Q: How can a nanobody grip a site where charged and polar side chains crowd around a few greasy ones?

A: It must cover the hydrophobic surface while finding partners for the polar groups it buries. Here that site spans helices and loops of 6,7-dimethyl-8-ribityllumazine synthase from Methylococcales. All structures and effects discussed are computed predictions, with no binding measurements behind them.

Q: The target is: MIKDLIVEKIDLKQPEKLKIAIVQSSYHAELNGNMTEYCKEVFIQNNIPEDHINVYYAAGTWEVALITEALAKTKRFDAIVAFGIIIKGETYHFDLIADEAARALMNTMINYQIPVAFEILAVYHYDQAVERASNNEYNKGIEAGNAILKTLKTLREIA

The starting nanobody is: QVQLVESGGGLVQPGGSLRLSCAASGFTSPIDIMAWFRQAPGKEREGVSWLLFGNDVKTYVDSVKDRFTISRHNANNTVYLQMNMLKPEDTAIYYCAAQDRKLKKKLGREAYYWGQGTQVTVSS

Backbone model:
């Protein structure tokens, strides 16, 4: 299934030198982990060494934003991917967390000039998260991986 | 043409166990997800457990975690739900649901084929 995934190949110079951080929430770990695995497969098939892809765990979606900024500050990574799942009814602060996490991740990306792809799934039903983290081409890890690679290519063209 | 056939429902005392089965047939594209949903009287249908085909990732709603186990038979499209330590609040019609790649492309996300349902009653 994931091994049979057909991944778009992006013509990046020296992909073996790229370093990528993935930050995932510890809530709904099976689903967030599945998005991480698909995202890693996109990078690996684009010739990024697996040991250059580092995964970090946040306690919850709120903390994903803090850890992403901390990683950006180190200047050790060329890109960051953030995964989280928020389900309406599991948290009193659903709308607040979704909006503030997105705002913070956007600010980090702009302030540090580093690509941040974020798939914070803010959904009303658990099934919606399951479908977006499933073992097919609709897994949001694929979209996130592709977005990172295409953005890195464009940024390198500008530099 | 697509068929989902549930079995294994019944009446059981609190603390008892039941095993539900769902045989899937007639699919012309790979199945991505098989799942169990349930609907209690007067309530909306809710998801209970999902099995993601390929790497067999399994996930559960909190209310059944550690009591229910989803699994599948090797080499076919039969999925099971082992239900242990049943409580009266588990009383519902249980539906098998499946999603293949064709259905997802045609109707979008959250589209399932549905079985007819099997009644589970937990009564003291």
């Amino acid at each position: 299934m994931i091994k049979d995934l057909i991944v778009e190949k992006i013509d990046l110079k020296q992909p073996e030198k790229l370093k990528i951080a993935i930050v995932q929430s510890s809530y709904h770990a099976e689903l967030n982990g599945n998005m991480t695995e698909y995202c890693k497969e996109v990078f690996i098939q684009n010739n990024i060494p697996e040991d250059h892809i580092n995964v970090y765990y946040a306690a919850g979606t709120w903390e994903v934003a803090l850890i992403t900024e901390a990683l950006a500050k180190t200047k050790r990574f060329d890109a960051i991917v953030a995964f989280g799942i928020i389900i309406k009814g599991e948290t009193y602060h659903f709308d607040l967390i979704a909006d503030e996490a997105a705002r913070a991740l956007m600010n980090t990306m702009i302030n540090y000039q580093i690509p941040v792809a974020f798939e914070i799934l803010a959904v009303y039903h658990y099934d919606q998260a399951v479908e977006r983290a499933s073992n097919n081409e609709y897994n949001k890890g694929i979209e996130a991986g592709n977005a990172i690679l295409k953005t890195l290519k464009t940024l390198r063209e500008i530099a | 043409q697509v068929q989902l056939v549930e079995s294994g429902g019944g009446l059981v005392q609190p603390g008892g166990s039941l095993r539900l089965s769902c045989a899937a047939s007639g699919f012309t594209s790979p199945i991505d997800i098989m799942a169990w949903f349930r609907q209690a009287p007067g309530k909306e249908r809710e998801g209970v457990s999902w099995l993601l085909f390929g790497n067999d990732v399994k996930t559960y709603v909190d209310s059944v975690k550690d009591r229910f186990t989803i699994s599948r038979h090797n080499a076919n499209n039969t999925v099971y739900l082992q239900m242990n330590m049943l409580k009266p609040e588990d009383t519902a019609i249980y539906y098998c649901a499946a999603q293949d790649r064709k259905l997802k492309k045609k109707l979008g996300r959250e589209a399932y084929y549905w079985g007819q349902g099997t009644q589970v009653t937990v009564s003291s």

How are they numbered?

A: Sequentially along each chain, not by an antibody scheme. Changes are always in the binder and are compared with the template, the best design so far.

Q: What do N55V and T59R do in CDR2?

A: They are strongly disfavored by the calculation. N55 hydrogen-bonds to target N34 and N135, which valine's side chain cannot do, and T59 to target Y126. No reliable pose emerges, so the template stays.

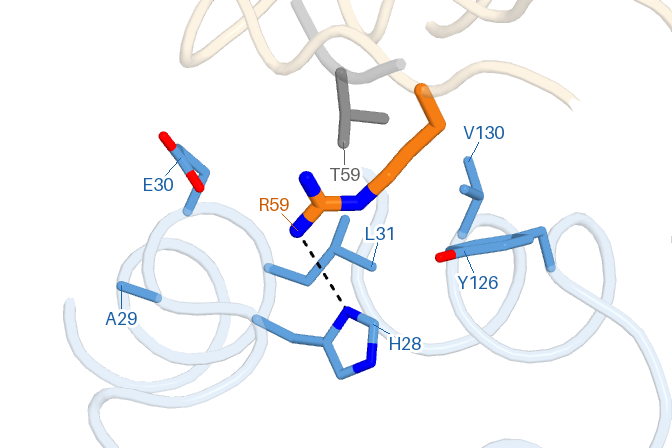
T59R near target E30, L31 and Y126, with the old side chain gray, the new one orange and target residues blue. These views use one predicted model apiece and draw its polar contacts as dashes; only those that persist from model to model count as bonds in the text.

Q: And L52F with R109N?

A: This pair is predicted to diminish binding and is dropped. F52 presses against target L31, V130 and S134, which leucine only grazes, but in CDR3, N109 gives up arginine's packing on target E131 and R132. That loss may outweigh the added bulk.

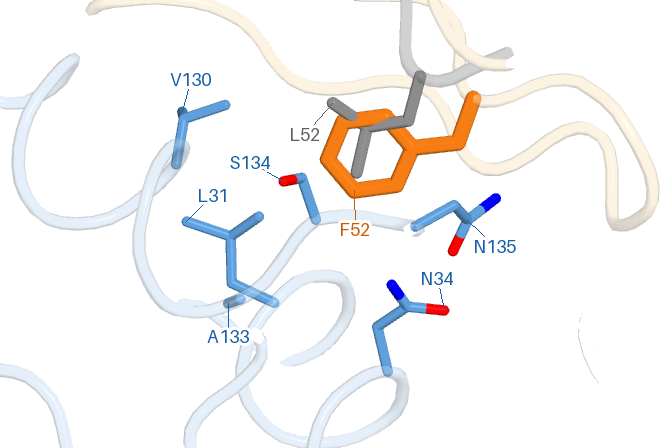
L52F beside target L31, V130 and S134.

Q: L52D with Y112H?

A: A steep drop in binding is predicted, with no dependable pose. Aspartate puts charge near the target's greasy L31 and V130, while histidine replaces a CDR3 tyrosine bonded to target D127. Either could be costly.

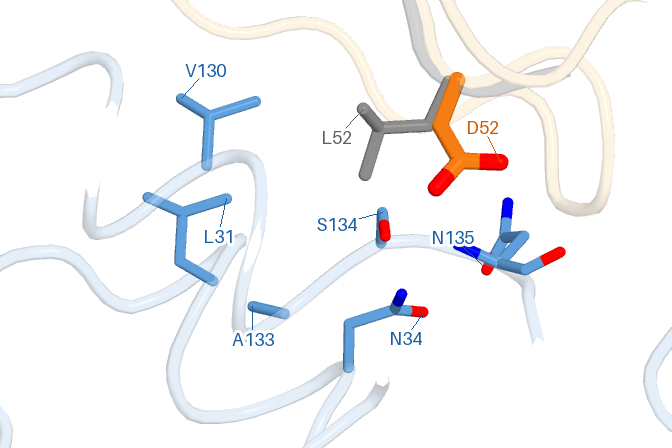
L52D, laid onto the template's pose, near target L31 and V130.

Q: K58Y with K105M?

A: The calculation disfavors them. Position 58 only brushes target E30 either way, while M105 gains packing and a backbone hydrogen bond with target Y138. Binder D32 loses its bond to target N136, but the contacts give no clear explanation.

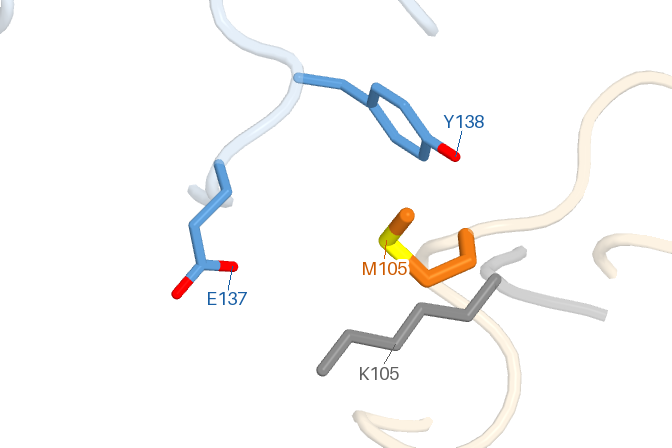
K105M beside target E137 and Y138.

Q: K58T with K104N?

A: These are predicted to boost binding, and both enter the template. N104 surrenders lysine's hydrogen bond to target S134, and D32 lets go of target N136. However, binder L107 and G108 now engage target E131, and R109 no longer crowds the like-charged target R132. CDR3 may simply sit better.

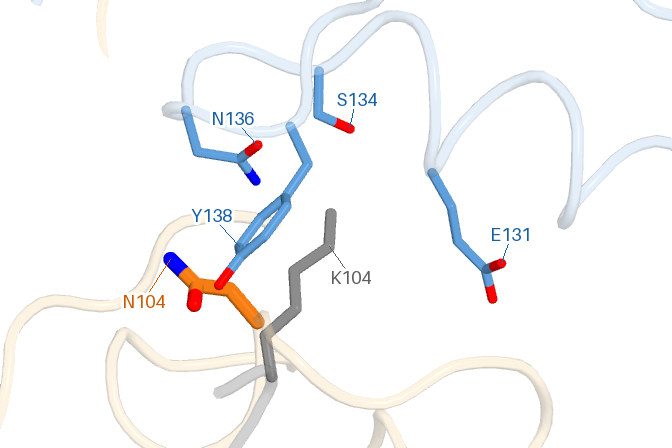
K104N near target S134, N136 and Y138.

Q: I33A with N55R?

A: The calculation heavily disfavors this design and finds no convincing pose. Alanine shortens a CDR1 residue lightly touching target S134, and arginine replaces the compact amide linking target N34 and N135.

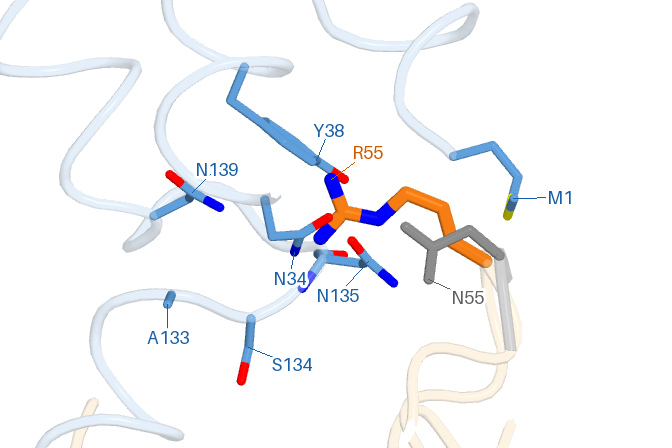
N55R, laid onto the template's pose, near target N34 and N135.

Q: L52I with R101T?

A: This combination is favored by the calculation and becomes the template. Isoleucine packs against target V130, S134 and N135, where leucine makes only glancing contact, so branching nearer the backbone may suit this spot. D32 regains target N136, and I33 rests on target E131 and S134. Position 101 has no lasting contact before or after, though its contribution cannot be separated.

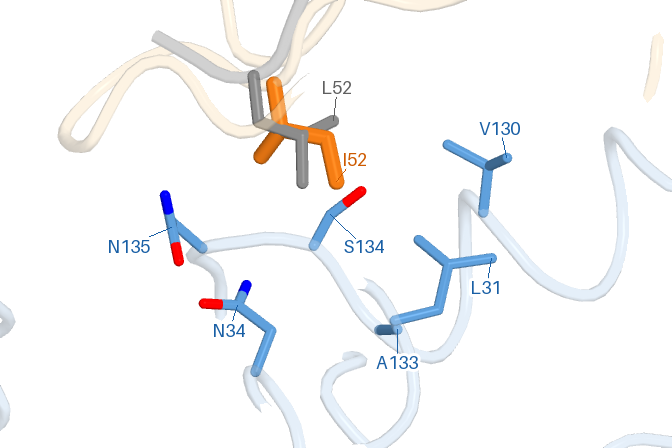
L52I beside target V130, S134 and N135.

Q: D32S with R109W?

A: Binding is predicted to diminish sharply. In the current template, R109 forms a salt bridge with target D127, which neutral tryptophan cannot replace. Serine also loses the hydrogen bond to target N136.

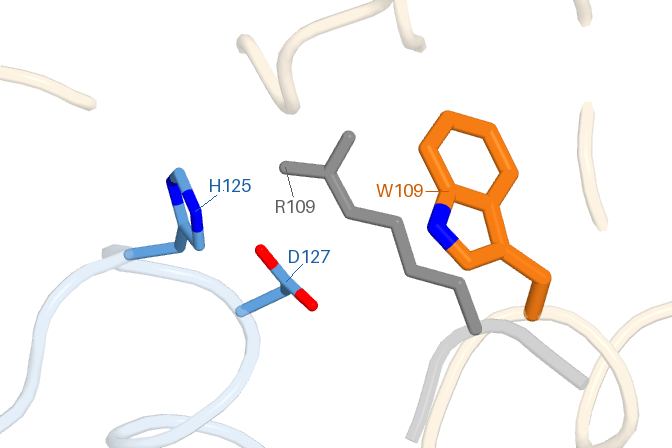
R109W near target H125 and D127.

Q: What about R109W with L103G?

A: That is also strongly disfavored by the calculation. Position 103 has no steady target contact either way, so the lost salt bridge is the likelier cause, although glycine could loosen CDR3.

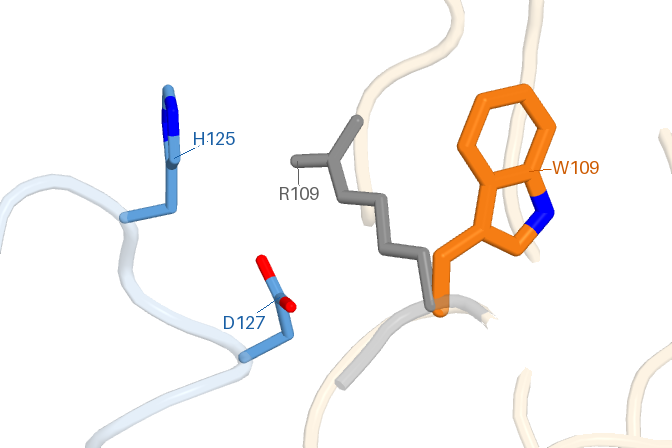
R109W with target H125 and D127.

Q: And D32S with L103G?

A: The predicted loss of binding is large, even with R109 retained. S32 bonds to the backbone of target N135 instead of to N136, while binder I52, F53 and N55 lose their holds on N135. These overlapping pairs leave no single change isolated.

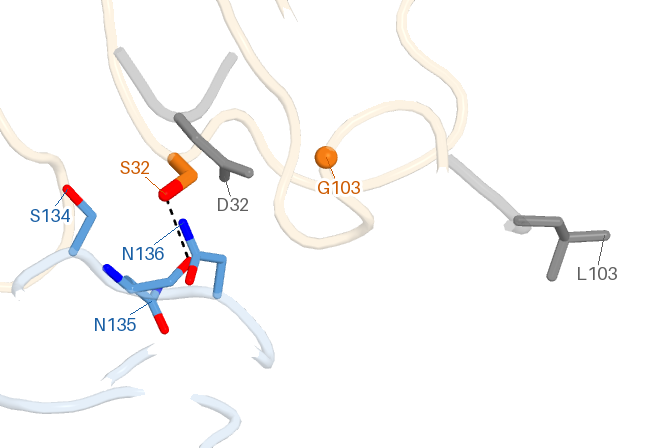
D32S and L103G, with target S134, N135 and N136.

Q: I52L with N55Q?

A: They are predicted to diminish binding greatly. Leucine trades isoleucine's packing for a backbone bond to target N135. Glutamine keeps the amide but loses both hydrogen bonds, suggesting that length matters as well as chemistry.

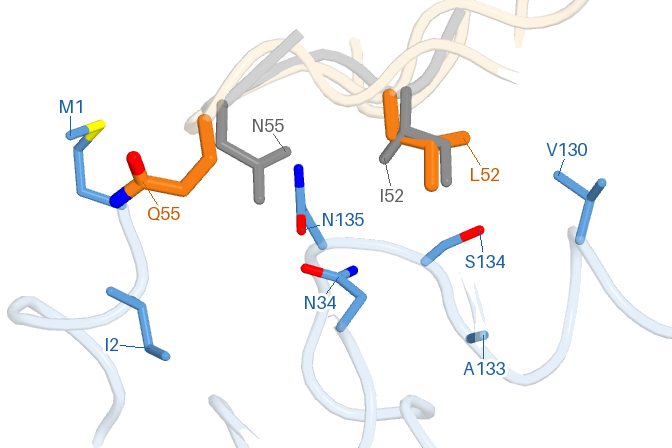
I52L and N55Q near target N34, V130 and N135.

Q: N55Y with T59L?

A: The calculation disfavors them by a wide margin, leaving the pose uncertain. Tyrosine replaces the small bridging amide, and leucine lacks the hydroxyl with which T59 now bonds to target E30 and Y126.

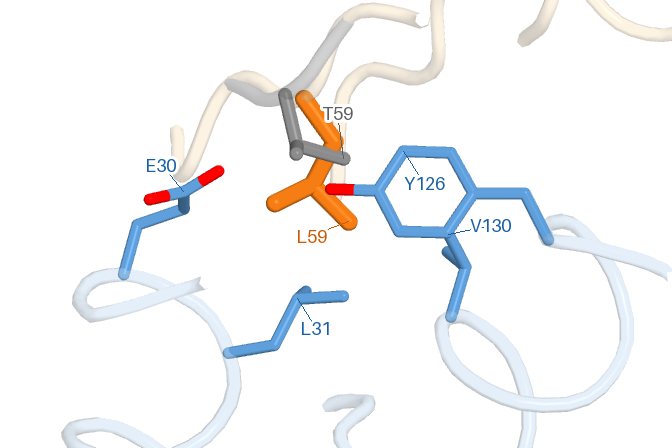
T59L, laid onto the template's pose, near target E30 and Y126.

Q: I52V with L107F?

A: Predicted binding falls steeply, and no trustworthy pose remains. Valine may underfill the space by target V130, or phenylalanine may overfill the spot where L107 meets target E131, R132 and Y138.

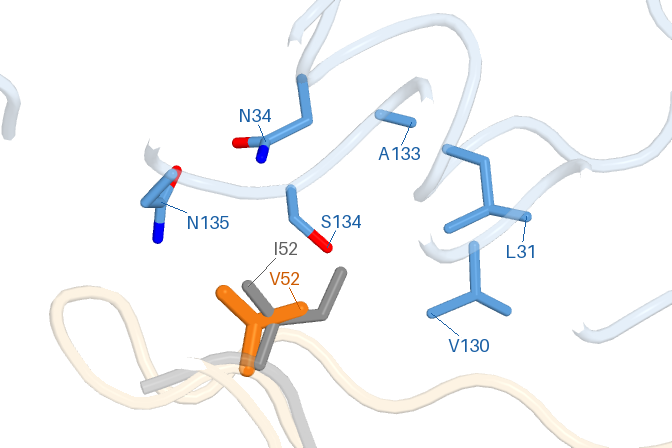
I52V, laid onto the template's pose, near target V130 and S134.

Q: D32S with Q99G?

A: This design is heavily disfavored by the calculation. Serine drops the bond to target N136, and glycine removes a CDR3 amide that bonds to and lies against target E131. The pose shifts, and I33 and I52 lose packing.

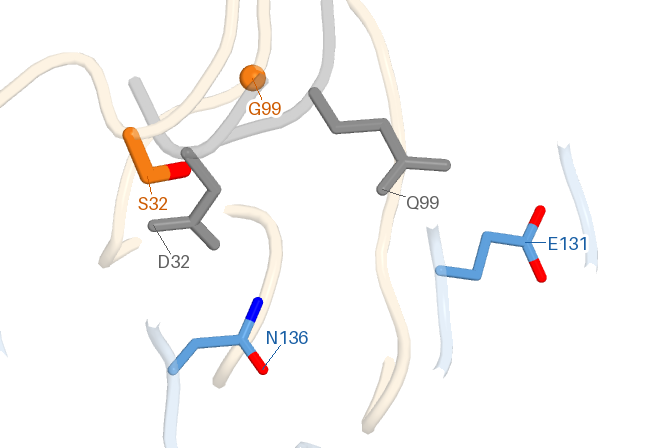
D32S and Q99G with target E131 and N136.

Q: I52L with N55R?

A: Together they are predicted to diminish binding severely. Leucine merely skims the patch isoleucine covers. Arginine keeps a bond to target N34 and reaches target E37, but no longer bridges to N135.

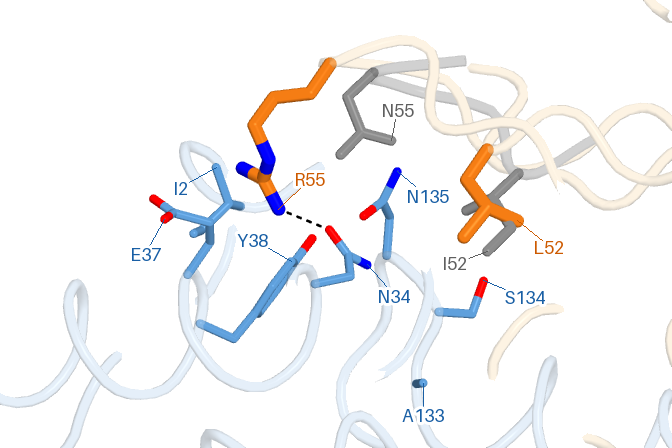
I52L and N55R near target N34, E37 and N135.

Q: L107A with R109Y?

A: The calculation strongly disfavors both together. Alanine loses the packing on target E131, R132 and Y138, and tyrosine has no positive charge to offer target D127.

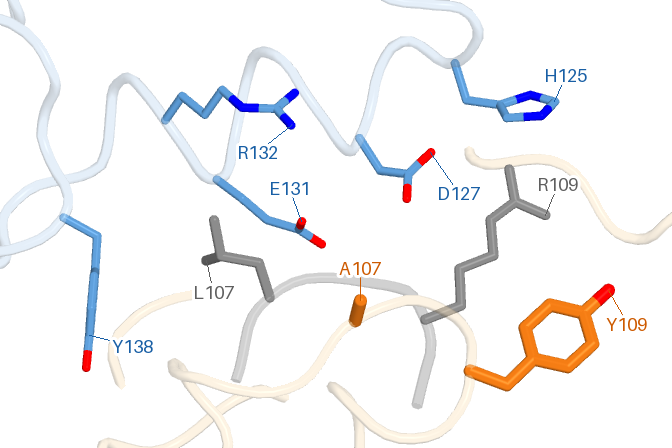
L107A and R109Y with target D127, E131, R132 and Y138.

Q: G54D with T59G?

A: A large loss of binding is predicted, without a credible pose. Aspartate adds bulk and charge beside target N135, while glycine strips away T59's hydrogen bonds and its packing on target E30, L31 and Y126.

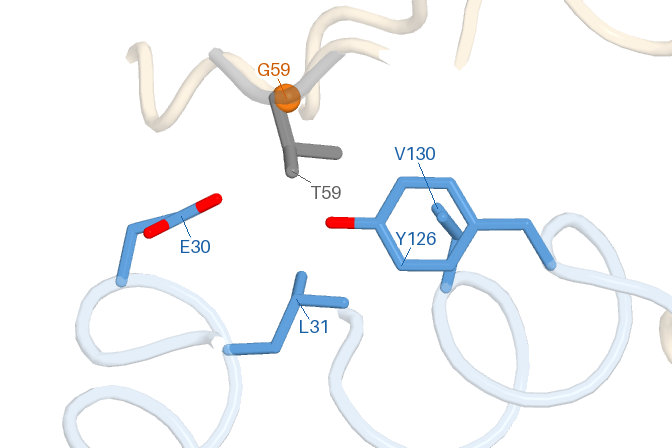
T59G, laid onto the template's pose, near target E30, L31 and Y126.

Q: Which design is best overall?

A: The one carrying L52I, K58T, R101T and K104N. The calculation favors it far above the start, although its predicted interface is only moderately confident.

Its sequence is: QVQLVESGGGLVQPGGSLRLSCAASGFTSPIDIMAWFRQAPGKEREGVSWLIFGNDVTTYVDSVKDRFTISRHNANNTVYLQMNMLKPEDTAIYYCAAQDTKLNKKLGREAYYWGQGTQVTVSS

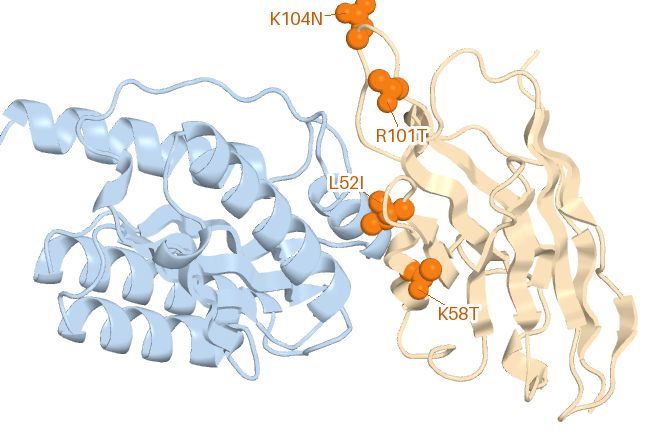
The whole final complex, with the target pale blue, the binder pale orange and side chains that differ from the start as orange spheres.

Q: What does this target want from a binder?

A: The predictions favor a hydrophobic center ringed by well-matched polar groups. Binder W50 and I52 cover target V130 and its neighbors, while I33 and L107 pack around target E131. At the rim, they favor a short amide at 55 for target N34 and N135, threonine at 59 for E30 and Y126, aspartate at 32 for N136, glutamine at 99 for E131, and arginine at 109 for D127.

They disfavor designs that lengthen 55 or remove its amide, strip the hydroxyl from 59, neutralize 109, shorten 32, or put charge at 52. Because the changes come in pairs, each preference is an inference, best supported where it recurs, as at 55, 59 and 109.